The target is the C-terminal domain of glutathione S-transferase sirG from Leptosphaeria maculans.

Target sequence: DLWERTQVNNWLTLHTAALGATGKYWLYFSAIHPEKIPAVIEKLANNIKVQYDILERRLSEKGQKYIALPDRPTIADVANLPFVTEELALKAGLRLGDWPNLQAWSEKMLARPSVQKALSQKFRPS

Starting minibinder: MSPVEEAKELFEEFNKMDLKKKIEFVKELLTGGPSSTIEALAEAALEGDDEAMDLYLEFNFFFNRFLLELIDNN

Every structure and outcome here reflects a model's prediction of the interface, not an experiment.

The first mutant changes the binder at F61L, N64I, L68A and L70H, and ranks lower than the starting design. On the binder's fourth helix, L61 keeps target P82 and L119 but loses phenylalanine's reach to L81, T85 and L110. I64 adds nonpolar contact but cannot make asparagine's hydrogen bond to the target's P82 backbone. A68 retains only K91 from a target patch that also includes W26, L27, E87 and L88, and H70 makes no steady contact. Any of these losses could contribute.

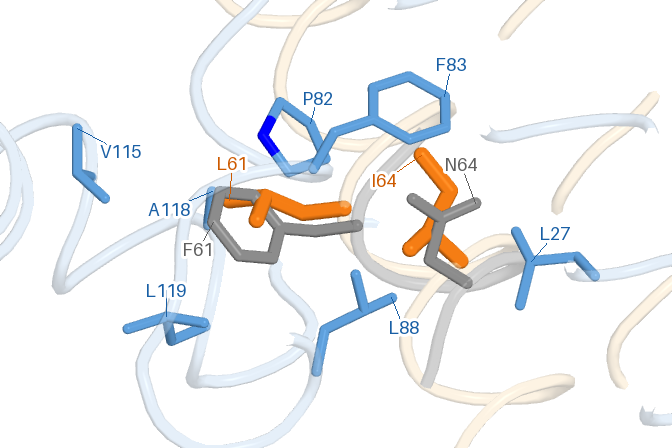
F61L and N64I near target L27, P82, F83 and L119, with old side chains in gray, new ones in orange and target residues in blue. The close-ups each come from a single predicted structure, whose polar contacts are dashed; some don't hold up in repeat predictions, and the text doesn't count them.

With A40S and R65K, the design comes out ahead in the prediction. Position 40 has no steady contact before or after, and position 65 trades a glancing touch on target L119 for one on E87. Binder K27 gains packing on target Y28, but these small changes hardly explain the result. Both mutations are kept.

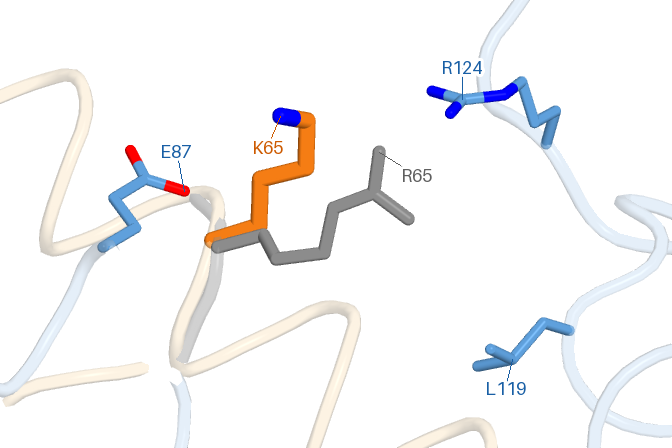
R65K with target E87, L119 and R124.

The pair L68R and D72Y gives a far poorer predicted binder. The model cannot place it with confidence, so there are no new contacts to read. Putting a charge where leucine lay against target W26, L27 and L88 may be costly, as may removing the salt bridge from binder D72 to target K91.

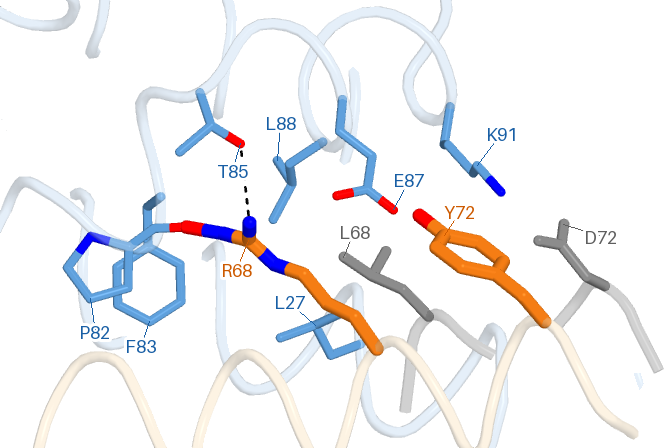
L68R and D72Y with target L27, E87, L88 and K91.

A mutant carrying L57W and L68Y ranks far lower than the best design so far. W57 reaches target L81 and P82 while leaving A118, and Y68 keeps leucine's partners except W26. Between them, binder N64 stops packing on target L27 and F83, which suggests that the larger rings disturb how the helix sits.

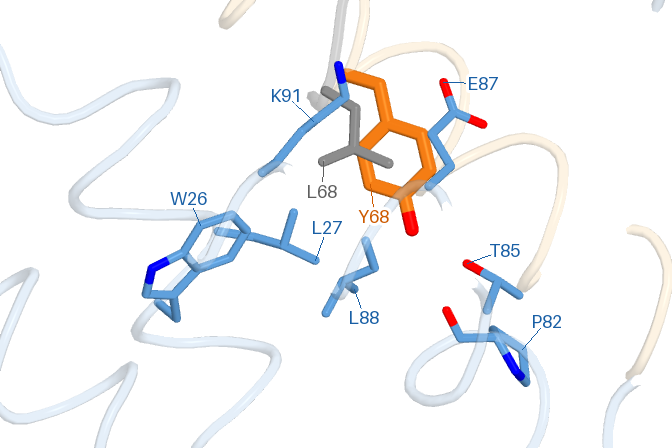
L68Y with target W26, L27, E87, L88 and K91.

M53F, N60S, F62L and D72E together fall far behind in the prediction. F53 extends from target I75 and V78 to P73, T74 and R112, and L62 settles against Q121 and F123. However, the short S60 only brushes target P82, and E72 loses the salt bridge to K91 despite keeping its charge. The added packing evidently does not make up for the other changes.

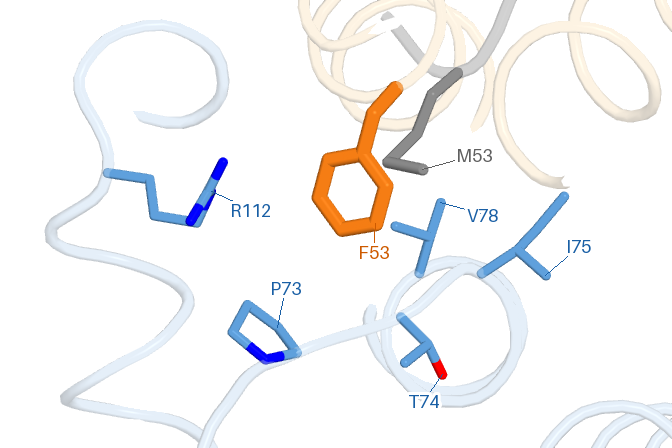
M53F with target P73, T74, I75, V78 and R112.

Combining E39Q with L67W yields a poorer predicted binder. Position 39 stays clear of the target. W67 still lies on target L27 and I32 but exchanges A31 for Y28. Leucine may fit this nonpolar surface better than a broad ring, although the contacts show no obvious defect.

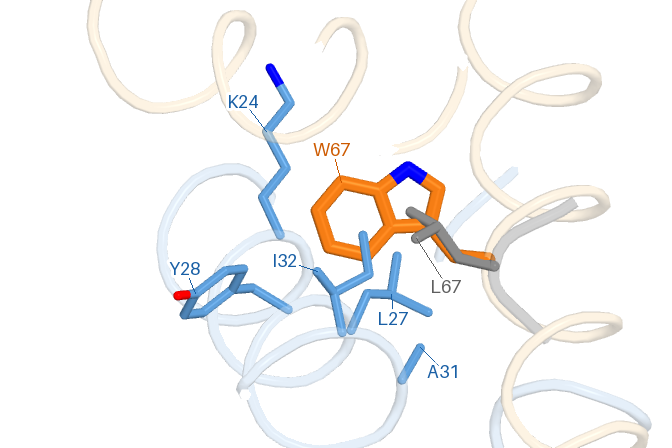
L67W with target L27, Y28, A31 and I32.

The mutant with E58F and L68M ranks higher. Glutamate at 58 only grazes the target, whereas phenylalanine packs on its L119 and F123, a plausible gain from matching a nonpolar side chain to nonpolar partners. The flexible M68 keeps target E87, L88 and K91 while letting go of W26 and L27. Neither can be credited alone, and both are carried forward.

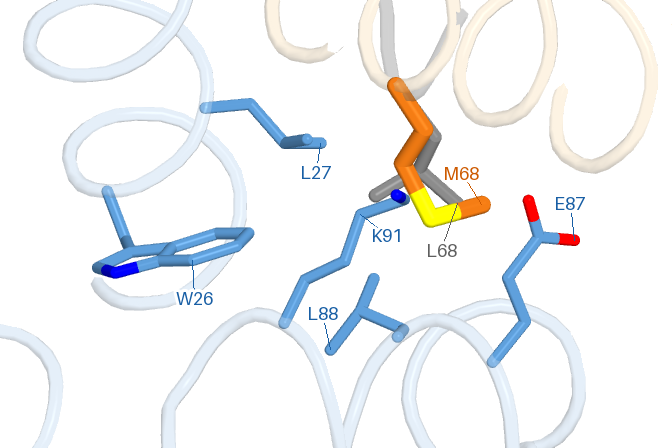
L68M with target W26, L27, E87, L88 and K91.

N64R with N74Q comes out far behind in the prediction. R64 packs on target L27, P82 and F83, but the hydrogen bond to the P82 backbone is gone, and nothing polar replaces it. Q74, in the binder's terminal loop, keeps its bond to the target's A31 backbone and adds one to K36. Farther off, the salt bridge from binder E47 to target R5 is lost. Arginine's position on a largely nonpolar patch is the likelier trouble.

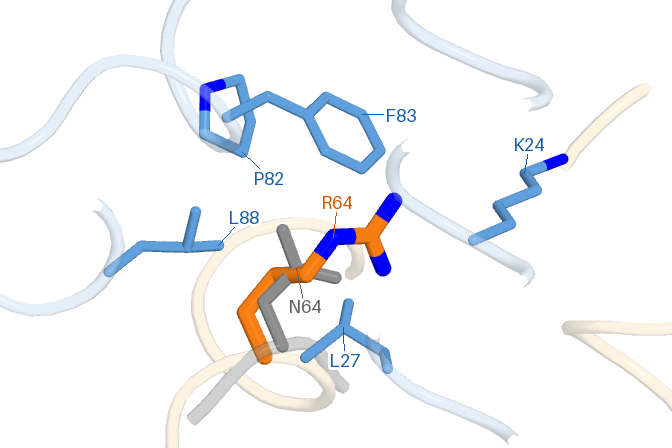
N64R with target L27, P82 and F83.

N64S and I71Y also make a far poorer predicted binder. Serine barely reaches target L27 and P82 and forms no backbone hydrogen bond. Tyrosine keeps target S30 and A31 but meets K91 in place of W26. Both changes probably loosen the fit around the target helix bearing W26 and L27.

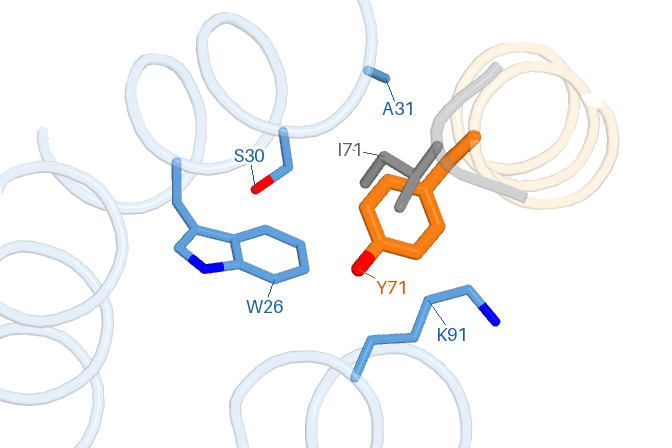
I71Y with target W26, S30, A31 and K91.

Introducing A42M, D54E, F61M and N74Q puts the design ahead in the prediction. On the binder's third helix, M42 reaches target L12 and T16, where alanine made only slight contact. The longer E54 adds a salt bridge to target K117 and a hydrogen bond to Q121. M61 keeps target P82, T85 and L119 but gives up L81 and L110, and Q74 again bonds to K36. Longer side chains finding new partners may explain the gain, and all four mutations join the best design so far.

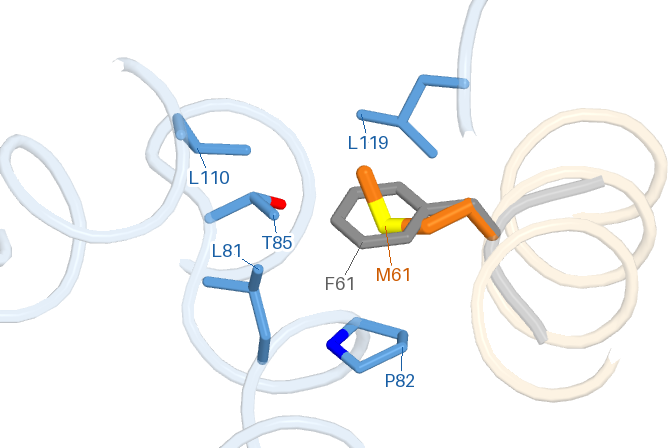
F61M with target L81, P82, T85, L110 and L119.

The set E12K, L30I, N64A and K65R ranks lower. K12 has no steady contact, and I30 keeps leucine's packing on target K24 and Y28. A64 loses the backbone hydrogen bond and most of asparagine's packing. Binder K65, by now salt-bridged to target E87, gives way to an arginine that turns toward L119, Q121 and F123. The binder shifts, and its first helix loses packing on F123, so the cause is hard to localize.

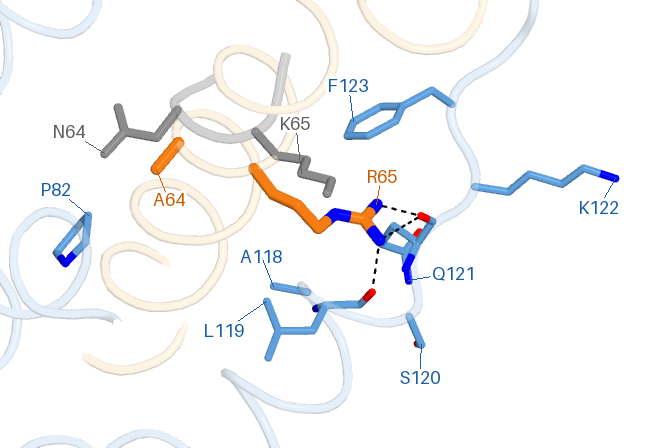
K65R and N64A with target P82, L119, Q121 and F123.

Four aromatic mutations, I23W, M53Y, E54W and Q74Y, leave the design far behind in the prediction. W23 still meets target I32, and Y53 adds a hydrogen bond to the target's T74 backbone. W54 packs on target S114, V115 and A118 but forfeits the polar links to K117 and Q121. Y74 swaps its bonds to target A31 and K36 for one to the H33 backbone. Bulk seems a poor substitute for the original polar pairings.

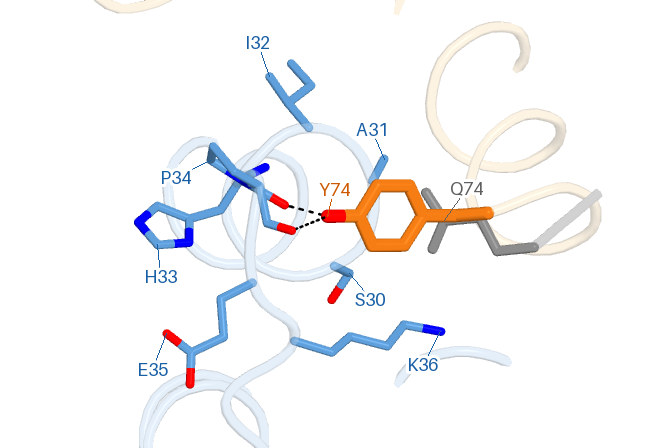
Q74Y with target A31, H33 and K36.

A poorer predicted binder results from T31G and N64V. Glycine loses threonine's contact with target Y28 and generally weakens a helix. V64 packs on target L27, P82 and F83 but, like isoleucine earlier, has no side-chain donor for the P82 backbone. Either loss could be responsible.

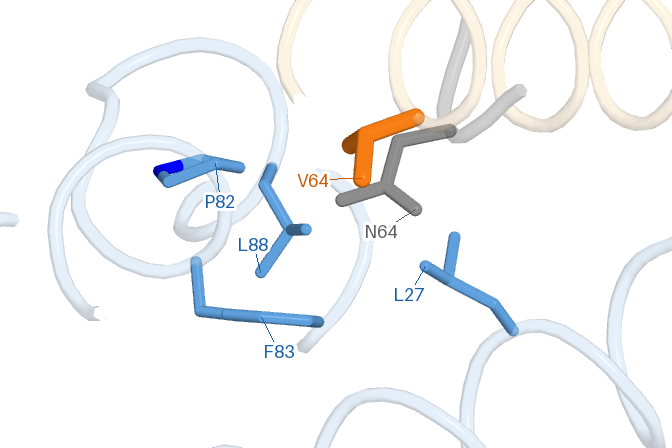
N64V with target L27, P82, F83 and L88.

L19K and D50E leave the ranking about where it was. Neither binder position touches the target steadily before or after, which probably explains the tolerance. The best design so far stays unchanged.

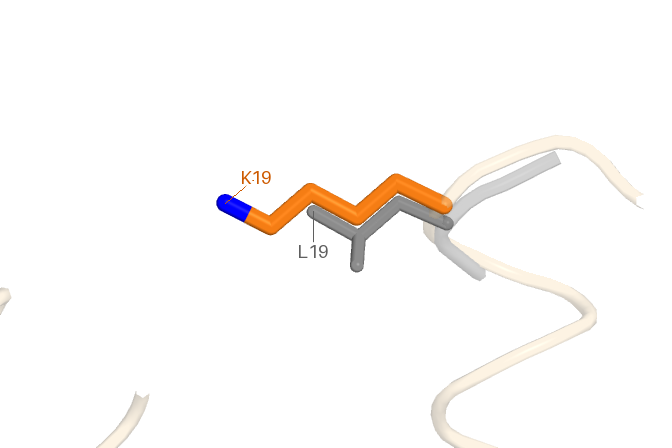
L19K, with no target residue close enough to be drawn.

The mutant with F62V and N64R comes out roughly level in the prediction. V62 packs on target A118 and F123, where phenylalanine had no steady contact. This time R64 leaves target L27 and F83 to form a hydrogen bond with T85 and a salt bridge with E87. The P82 backbone bond therefore appears replaceable, perhaps when position 64 finds other polar partners, though V62 may also compensate. Neither mutation is kept.

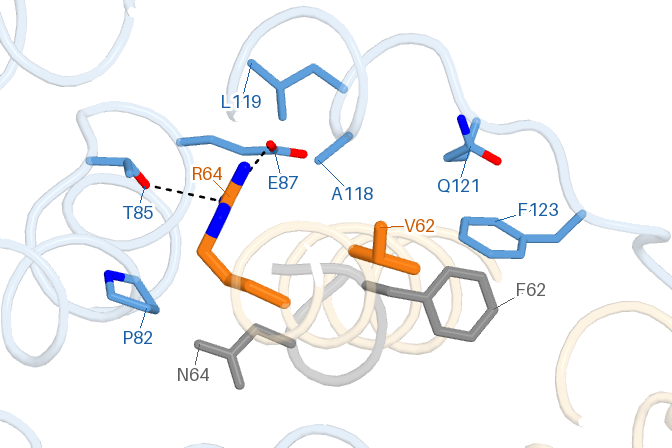
N64R and F62V with target P82, T85, E87, A118 and F123.

With E12A, I23E, M42S and A45R, the design ranks far lower. A12 makes no steady contact, E23 nearly loses isoleucine's hold on target I32, and S42 loses L12 and T16. R45 reaches target L12 as well as I75 but brings a charge to these nonpolar residues. Polar side chains at hydrophobic contacts are a likely cause.

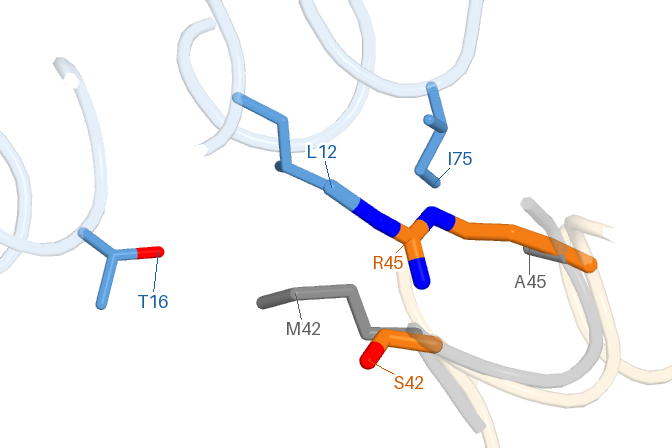
M42S and A45R with target L12, T16 and I75.

V26I and E39D give about as good a predicted binder as the best design so far. Position 26 only skims target I32 with either side chain, and position 39 remains out of contact. These conservative mutations are not carried forward.

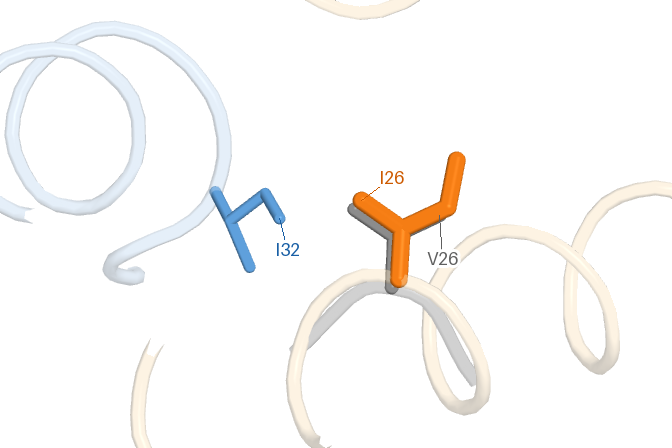
V26I with target I32.

The prediction places Y56I with D72V far behind. I56 keeps target I75 but meets V78 in place of A79, and V72 cannot form the salt bridge to K91. Although aspartate at 72 sits near the like charge of target E87, every mutant replacing it ranks far lower. That suggests the bridge matters, but each also carries other mutations.

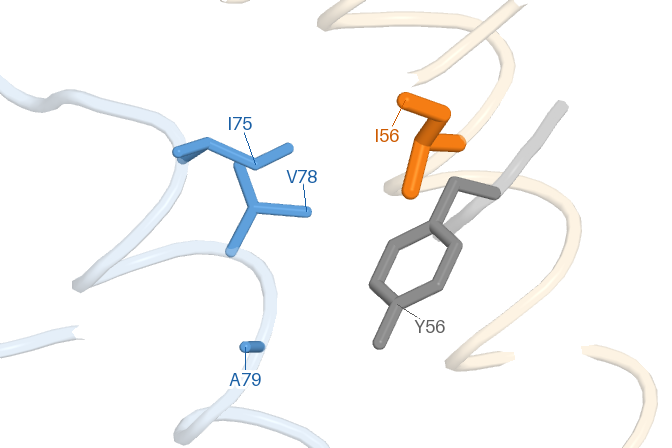
Y56I with target I75, V78 and A79.

L30S and I71Q produce a poorer predicted binder. Binder S30 loses leucine's packing on target K24 and only brushes Y28. Q71 keeps target S30 and A31 but, like tyrosine before it, loses W26. Both mutations remove hydrophobic surface from the same side of the interface, which may account for the decline.

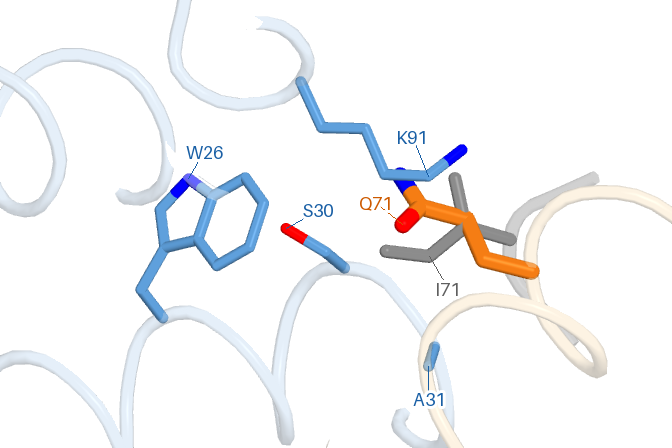
I71Q with target W26, S30, A31 and K91.

The best design overall carries A40S, A42M, D54E, E58F, F61M, R65K, L68M and N74Q. It ranks far higher than the start, and its interface is predicted with confidence.

Final sequence: MSPVEEAKELFEEFNKMDLKKKIEFVKELLTGGPSSTIESLMEAALEGDDEAMELYLFFNMFFNKFLMELIDNQ

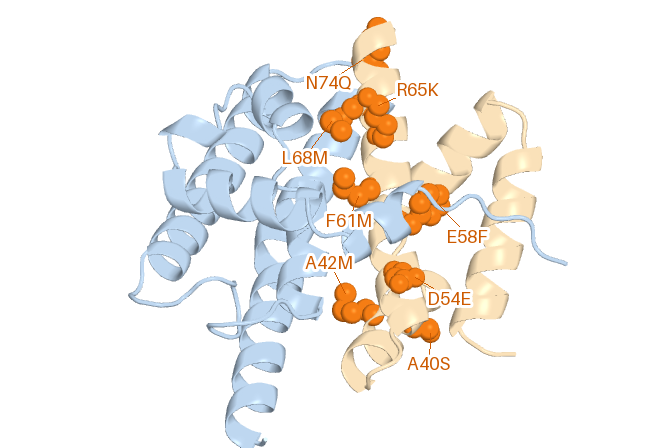
The final complex, with the target in pale blue, the binder in pale orange and side chains that differ from the start as orange spheres.

For this target, the predictions favor an interface carried mainly by the binder's fourth helix, with moderately sized nonpolar side chains. Binder M53, L57 and M61 cover the target surface from I75 and V78 through P82 to L119, flanked by aromatic Y56 and F58. Binder L67 and I71 cover target W26, L27, A31 and I32, while M68 rests on L88. From the neighboring helices, binder I23, L30 and M42 add hydrophobic contact with target I32, Y28 and L12, respectively.

The favored polar residues have specific partners: binder N64 with the target's P82 backbone, E54 with K117 and Q121, K65 with E87, D72 with K91, and Q74 with A31 and K36. The predictions argue against large rings at binder positions 53, 54, 57, 67, 68 and 71, polar replacements at 23, 30, 42 and 71, small or purely nonpolar residues at 64, and any of the tested replacements for D72. Because every mutant combines mutations, these preferences remain inferences about individual positions.